Client: Which residue stands out at this site?

Consultant: A valine on a helix of the target, a nuclear transport factor 2 family protein from Alphaproteobacteria. Every CDR loop of the starting nanobody touches it. All structures and binding outcomes here come from computer prediction, with nothing measured in an assay.

Client: These are the sequences, each numbered sequentially rather than by an antibody scheme.

Target: MVDRITEAVAVAQVATAYTVATRNRDVAGLKQLFHENAVMSGYLGPDLMVGGPEPFYDHLSANEVSPDYQSALLSVEVTGMTACARVAESNLFGMSFVNDFHFVKTKDGWLITSKLFHADPPEGQS

Starting nanobody: QVQLVESGGGSVQAGGSLRLSCAASGSALSDYVAGWFRQAPGKEREGVAALLREYGLTYYADSVKGRFTVSLDNAKNTVYLQMNSLKPEDTALYYCAATPKYPKKRVKKNGFTYWGQGTQVTVSA

The predicted pose of the binder on its target:
């Protein structure tokens, strides 16, 4: 059995892979990180979004990602076969995000089962 | 590829301090998650500390939290483990390890890819 340090690193690698795939608009790569039944929830302006990741994949496929896109892994916590991570993103579709991810460890590795996001518009816009 | 060489091990009395160093060559450690593991005789190797990001996010085993500090010096391409308030239970062979932050293939495999040969730490009562 691998220790908690090794599991935390594995979760961090998945969170990093998410930000790299997002920057590169790599939808196929993103699909490999998310469990097939994963959900995404949060507000985009006044609109509550709750459901699967397909709207995110569609938007990423249709829109450029700024060369100024940045991300930061803020935290990782592992409990047995579950984990969470918080990731900040900036300059994504003109907005900034704070994402809370949940993961489960499967026979195929750690997979994202949910993303709960908060979006802020760019400074100076409303 | 990265090659890792540990140094700084030795014998110390309980309550003492040691600083382990892990010099890397072949690649910049800033592209890797770096960490420290230890193995006492007859026990499984266990993670001690990891540096998940260059300057911010660190993880420690509960048994060393508050006593050990992991850090990275990019200019020297070296990761350190500062060990304070050492206890006899800390006696072990300590390994430096590294794995890429973003592996080239799908993220399905756990574990660290590159390992040093280890440095012995012995803490006497």
């Amino acid at each position: 059995m691998v220790d908690r340090i090794t599991e935390a690193v594995a979760v961090a690698q998945v969170a990093t892979a998410y930000t790299v795939a997002t920057r590169n608009r790599d939808v196929a790569g993103l699909k490999q990180l998310f469990h097939e039944n994963a959900v995404m929830s949060g507000y985009l302006g006044p609109d509550l979004m709750v459901g699967g990741p397909e709207p995110f994949y569609d938007h990423l496929s249709a829109n450029e990602v700024s060369p100024d896109y940045q991300s930061a892994l803020l935290s990782v916590e592992v409990t047995g076969m579950t984990a969470c991570a918080r990731v900040a993103e900036s300059n994504l579709f003109g907005m900034s995000f704070v994402n809370d991810f949940h993961f489960v460890k499967t026979k195929d590795g750690w997979l994202i089962t949910s993303k709960l996001f908060h979006a802020d518009p760019p400074e100076g816009q409303s | 590829q990265v090659q890792l060489v540990e140094s700084g091990g030795g014998s110390v009395q309980a309550g003492g301090s040691l600083r382990l160093s892990c010099a890397a060559s072949g690649s910049a450690l800033s592209d890797y998650v770096a960490g420290w593991f230890r193995q006492a005789p007859g026990k499984e190797r266990e993670g001690v500390a990891a540096l998940l990001r260059e300057y911010g996010l660190t993880y420690y085993a509960d048994s060393v939290k508050g006593r050990f500090t992991v850090s990275l010096d990019n200019a020297k391409n070296t990761v350190y483990l500062q060990m304070n308030s050492l206890k006899p239970e800390d006696t072990a062979l300590y390994y430096c390890a590294a794995t890429p932050k973003y592996p080239k293939k799908r993220v399905k495999k756990n574990g660290f890819t590159y390992w040093g040969q280890g440095t012995q730490v012995t803490v006497s009562a």

That valine is the target's Val9, and the binder's Val33 in CDR1 rests on it. What does Val33Ile do?

Consultant: It ranks better and becomes the parent for further edits. Ile33 still meets Val9, and its extra carbon may fill the space more snugly. The binder's Leu52 also gains the target's Ala8 and Ala12, and its Tyr59 gains a hydrogen bond to the Val78 backbone.

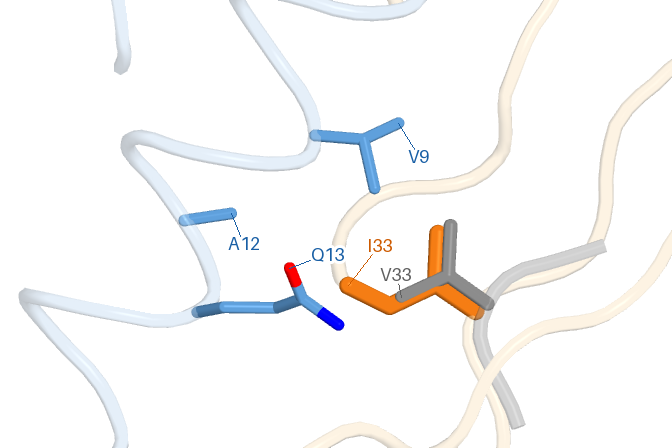
Val33Ile near the target's Val9, Ala12 and Gln13, with the old side chain gray, the new one orange and target residues blue. Throughout, dashed lines are the polar contacts of just the one model drawn; the text counts only contacts that most of the models share.

Client: In CDR3, Asn110 touches the target's Thr6 and Ala10 and hydrogen-bonds to Glu7. What about Asn110Gln?

Consultant: It is predicted to be neutral, so the parent stands. The longer amide adds hydrogen bonds to the target's Lys105 and Trp110 but leaves Thr6, while the binder's Gly47 loses its backbone bond to Asp3. Gains and losses may cancel.

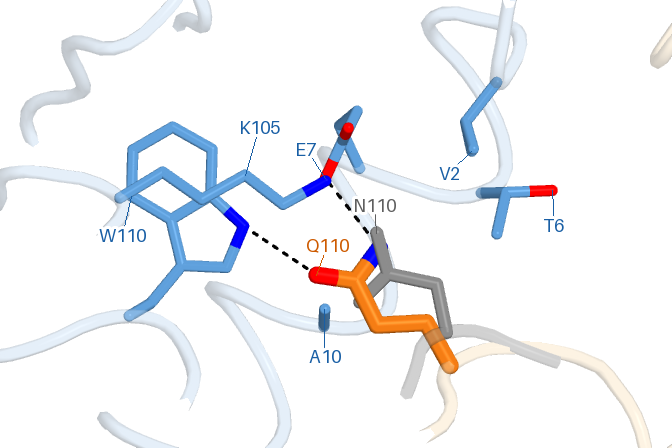
Asn110Gln with the target's Thr6, Glu7, Ala10, Lys105 and Trp110.

Client: Arg53 in CDR2 lies against the target's Leu73 and hydrogen-bonds to its backbone. How does Arg53Asn fare?

Consultant: Computed binding goes up, and the edit is kept. Asn53 gives up the packing but retains the hydrogen bond, which a short side chain may make with less loss of flexibility. Elsewhere, the binder's Tyr59 gains the target's Glu77, and Leu52 loses Ala8.

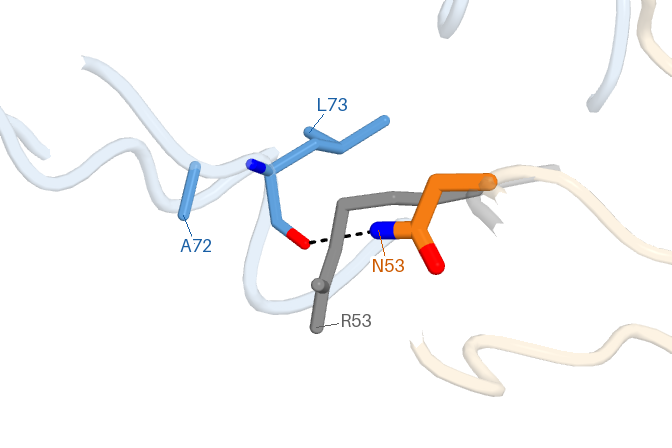
Arg53Asn beside the target's Ala72 and Leu73.

Client: Leu52 in CDR2 touches the target's Val9, Ala12 and Val76. What happens with Leu52Tyr?

Consultant: Predicted binding is far weaker, so leucine stays. Tyr52 contacts Ala8, Val9 and Ala12 but loses Val76. The large ring probably fits poorly in this nonpolar spot between helix and strand.

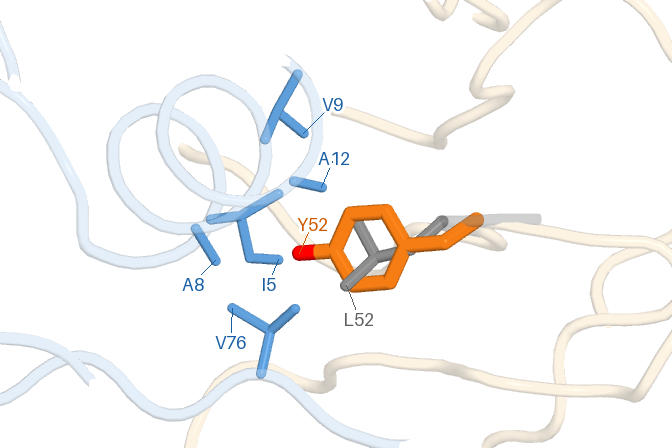
Leu52Tyr among the target's Ala8, Val9, Ala12 and Val76.

Client: Lys101 in CDR3 only grazes the target's Gln13 and Thr16. And Lys101Pro?

Consultant: That is predicted to be beneficial and joins the parent. Pro101 is still only lightly in contact, now with Ala12 as well, but the binder's Arg106 gains a salt bridge to the target's Asp108. Proline restricts the backbone, so it may steady the loop.

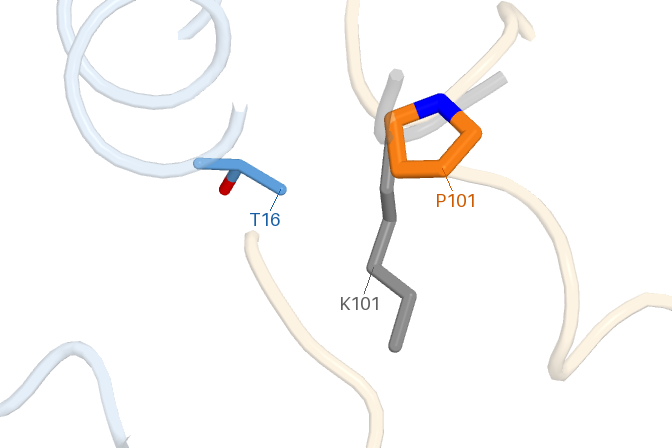
Lys101Pro near the target's Thr16.

Client: The binder's Lys108, also in CDR3, leans on the target's Asp108. What does Lys108Arg give?

Consultant: It ranks about the same and is not adopted. Arg108 has no steady contact with the target, which suggests the lysine's contact contributes little.

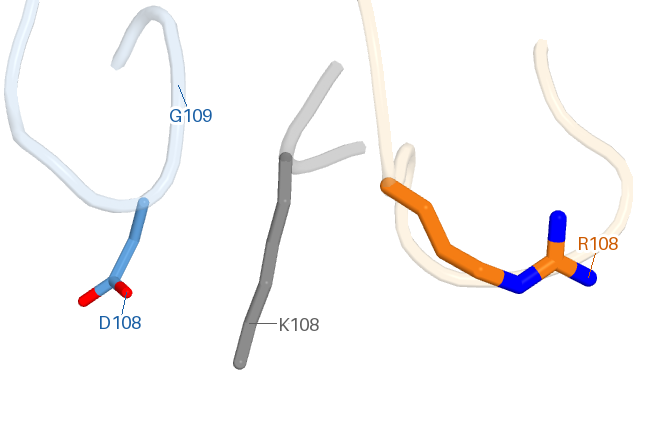
Lys108Arg with the target's Asp108 and Gly109.

Client: Leu57 in CDR2 lies along the target's strand at Leu73, Leu74 and Ser75. How about Leu57Phe?

Consultant: The variant ranks far lower and is dropped. Phe57 keeps those contacts and adds Val76, yet the binder's Tyr59 loses its bond to the Val78 backbone. The ring may push CDR2 out of line with the strand, so more contact need not mean a better fit.

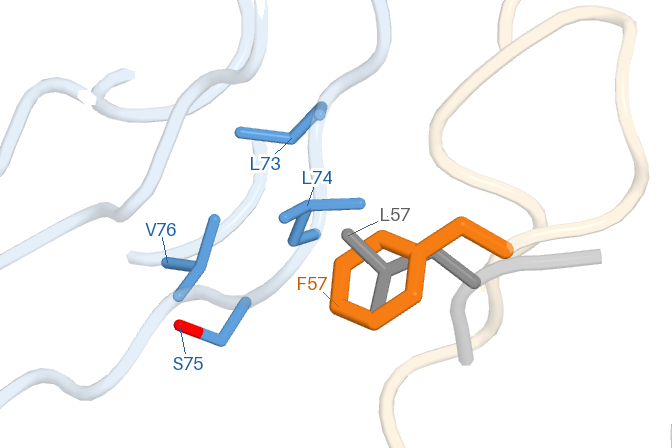
Leu57Phe against the target's Leu73, Leu74, Ser75 and Val76.

Client: What about Ile33Phe/Pro101Lys/Val107Arg/Asn110Asp? In the parent, Ile33 meets the target's Val9, Pro101 grazes its helix, Val107 brushes its Asp108 and Gly109, and Asn110 contacts Glu7 and Ala10.

Consultant: Computed binding is essentially unchanged, and so is the parent. Phe33 extends to Ala12 and Gln13, Lys101 remains marginal, and Arg107 finds no steady partner. Asp110 forms a salt bridge with the target's Lys105 but sits near the like-charged Glu7. Opposing effects could be hidden in this combination.

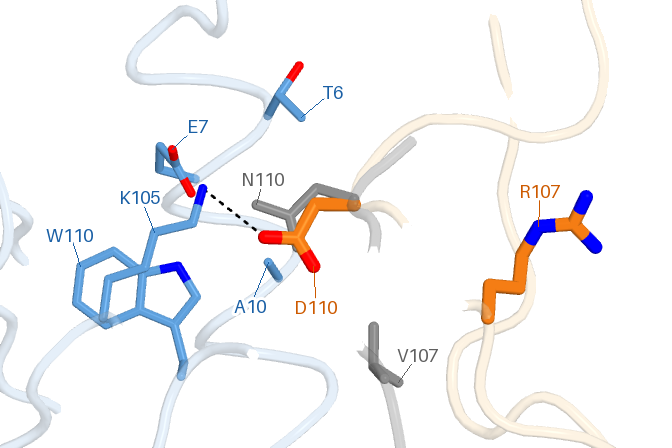
Asn110Asp and Val107Arg, with the target's Thr6, Glu7, Ala10, Lys105 and Trp110.

Client: Consider Tyr55Asp/Thr99Ile/Tyr102Ser/Lys108Arg. Tyr55 skims the target's Ser71, Thr99 skims Val9 and Gln13, Tyr102 covers Thr16, Ala17 and Val20, and Lys108 meets the target's Asp108.

Consultant: This set is predicted to be deleterious and is left behind. Ser102 retains only Thr16, Asp55 and Ile99 make slight contact, Arg108 has none that lasts, and the binder's Arg106 loses its salt bridge. Uncovering Ala17 and Val20 is a plausible cost, though the serine edit is not isolated.

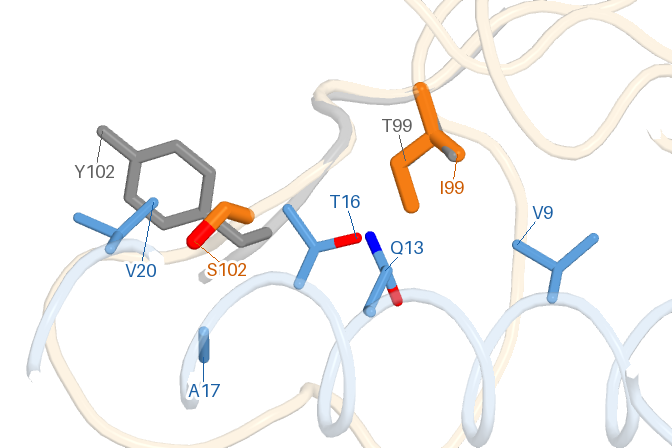
Tyr102Ser and Thr99Ile, with the target's Val9, Gln13, Thr16, Ala17 and Val20.

Client: And Ile33Met/Tyr102Ile/Asn110Trp/Gly111Ser? Ile33 sits on the target's Val9, Tyr102 on Thr16, Ala17 and Val20, and Asn110 on Glu7 and Ala10, while Gly111 brushes Thr6.

Consultant: It ranks worse, so the parent holds. Met33 adds Ala12 and Gln13, Ile102 keeps the tyrosine's partners, and Ser111 makes no steady contact. Trp110 spreads along the helix and hydrogen-bonds to Gln13, but the Glu7 bond and the binder's Arg106 salt bridge disappear. These contacts do not single out a cause.

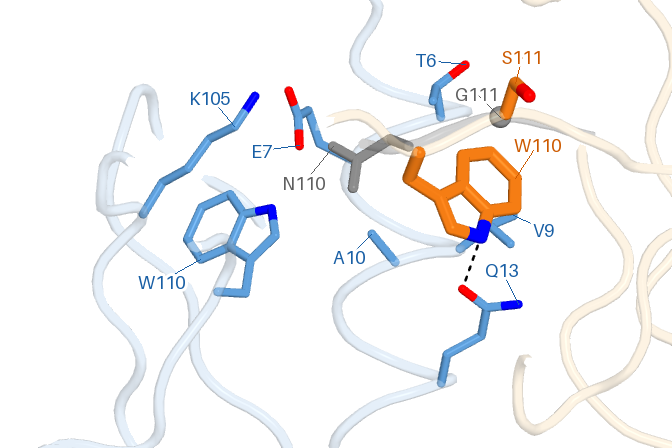
Asn110Trp and Gly111Ser, with the target's Thr6, Glu7, Val9, Ala10 and Gln13.

Client: Back at Leu52, which touches the target's Val9, Ala12 and Val76, what does Leu52Ser do?

Consultant: Computed binding goes down, and leucine is retained. Ser52 has no steady contact, and the binder's Asn53 and Tyr59 lose their bonds to the Leu73 and Val78 backbones. Taken with the tyrosine result, this suggests the spot needs a medium-sized nonpolar side chain that holds CDR2 in place.

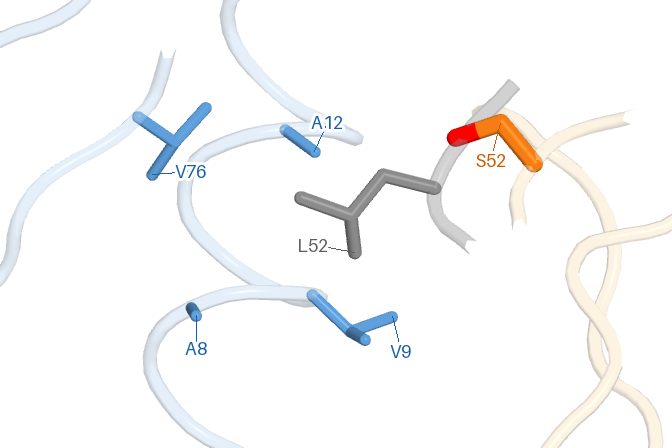
Leu52Ser with the target's Ala8, Val9, Ala12 and Val76.

Client: How does Tyr55Val/Leu57Gln/Arg106Leu/Gly111Ala compare? Tyr55 grazes the target's Ser71, Leu57 lines Leu73 through Ser75, Arg106 pairs with its Asp108, and Gly111 grazes Thr6.

Consultant: Predicted binding is much weaker, and nothing carries forward. Gln57 touches Ser75 and hydrogen-bonds to the Val76 backbone but leaves Leu73 and Leu74. Leu106 trades the salt bridge for Gln13 and Val14, while Val55 and Ala111 hardly engage. The binder's Leu52 also shifts from Ala12 and Val76 to Ala8. Disturbed CDR2 packing may be responsible, but the edits cannot be separated.

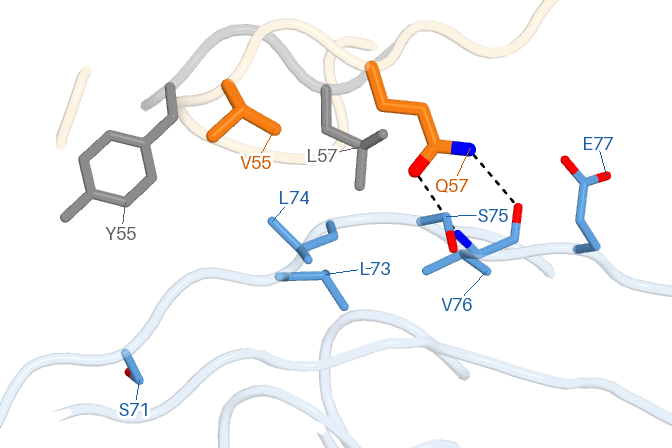
Leu57Gln and Tyr55Val, with the target's Ser71 and Leu73 through Glu77.

Client: Pro100 in CDR3 hydrogen-bonds through its backbone to the target's Gln13. What about Pro100Met?

Consultant: The ranking barely moves, and proline stays. Met100 makes the same bond, which needs no particular side chain. The binder's Arg106 loses its salt bridge, hinting that this pairing is dispensable.

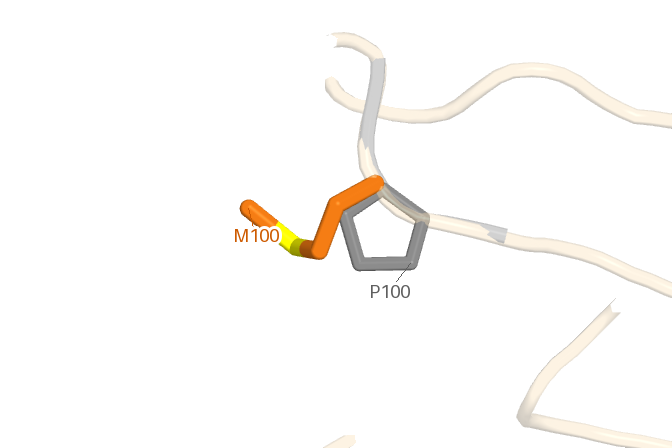
Pro100Met, with no target residue close enough to be drawn.

Client: Gly111 in CDR3 just brushes the target's Thr6. What does Gly111Ser do alone?

Consultant: It is predicted to be neutral and is not kept. Ser111 has no steady contact, so the touch on Thr6 seems unimportant. Serine alone therefore does not explain the decline of the earlier combination containing it.

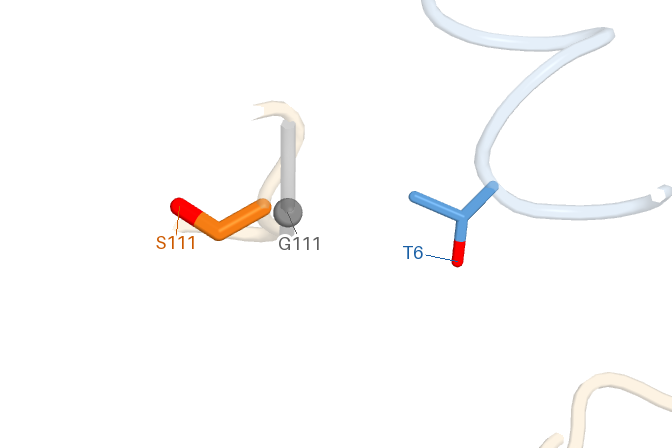
Gly111Ser near the target's Thr6.

Client: What about Ala34Val/Thr58Ser/Lys109Phe/Asn110Gly? Ala34 in CDR1, Thr58 in CDR2 and Lys109 in CDR3 lack steady contacts, while Asn110 meets the target's Glu7 and Ala10.

Consultant: The variant ranks higher and becomes the parent. Phe109 settles on the target's Ala10, Gln13 and Val14, and the Gly110 backbone hydrogen-bonds to Gln13, although the Glu7 bond and the binder's Arg106 salt bridge go. Val34 and Ser58 still have no steady contact. Glycine may let the loop lay the ring on this largely nonpolar patch, but no edit can take sole credit.

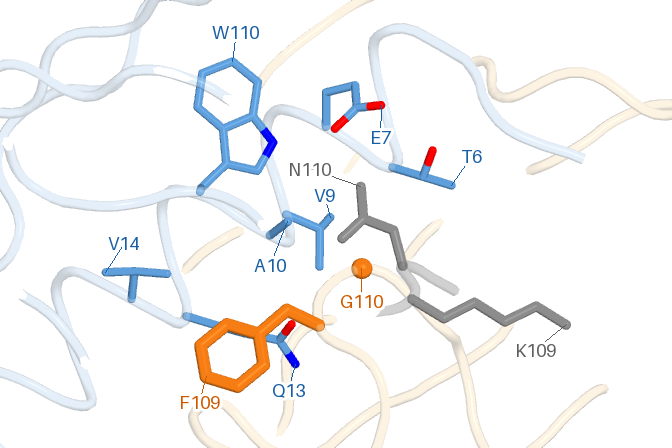
Asn110Gly and Lys109Phe, with the target's Glu7, Ala10, Gln13 and Val14.

Client: Which design is best overall?

Consultant: That one, carrying Val33Ile/Ala34Val/Arg53Asn/Thr58Ser/Lys101Pro/Lys109Phe/Asn110Gly. It ranks far better than the start, and its interface is predicted with confidence.

Final nanobody: QVQLVESGGGSVQAGGSLRLSCAASGSALSDYIVGWFRQAPGKEREGVAALLNEYGLSYYADSVKGRFTVSLDNAKNTVYLQMNSLKPEDTALYYCAATPPYPKKRVKFGGFTYWGQGTQVTVSA

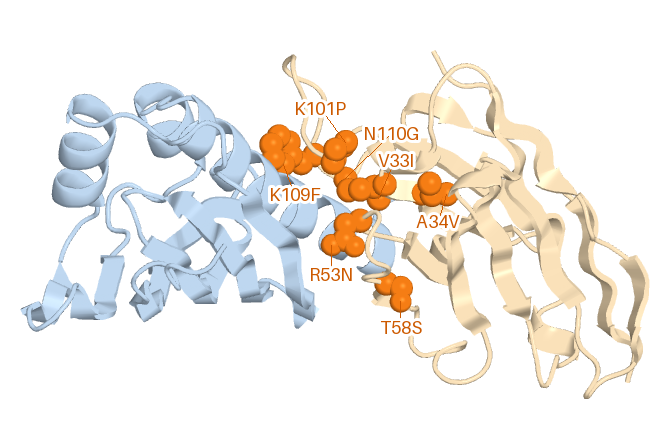
The whole final complex, with the target pale blue, the binder pale orange and side chains that differ from the start as orange spheres.

Client: So what does this target want from a binder?

Consultant: The predictions favor well-fitted nonpolar side chains on the helix and neighboring strand. The binder's Ile33, Leu52 and Phe112 surround the target's Val9, Leu57 follows the strand, and Tyr102 and Phe109 cover further patches of helix.

Polar anchors complete the modelled interface. The binder's Asn53 and Tyr59 bond to the strand's backbone, its Asp62 pairs with the target's Arg4, and the backbones of Pro100 and Gly110 hold the target's Gln13. Proline is favored at binder position 101, possibly for its stiffness.

The predictions argue against tyrosine or serine at binder position 52, phenylalanine at 57 and, less certainly, replacing Tyr102. Extra hydrogen bonds from position 110 bring no computed gain by themselves, and the salt bridge to the target's Asp108 appears optional.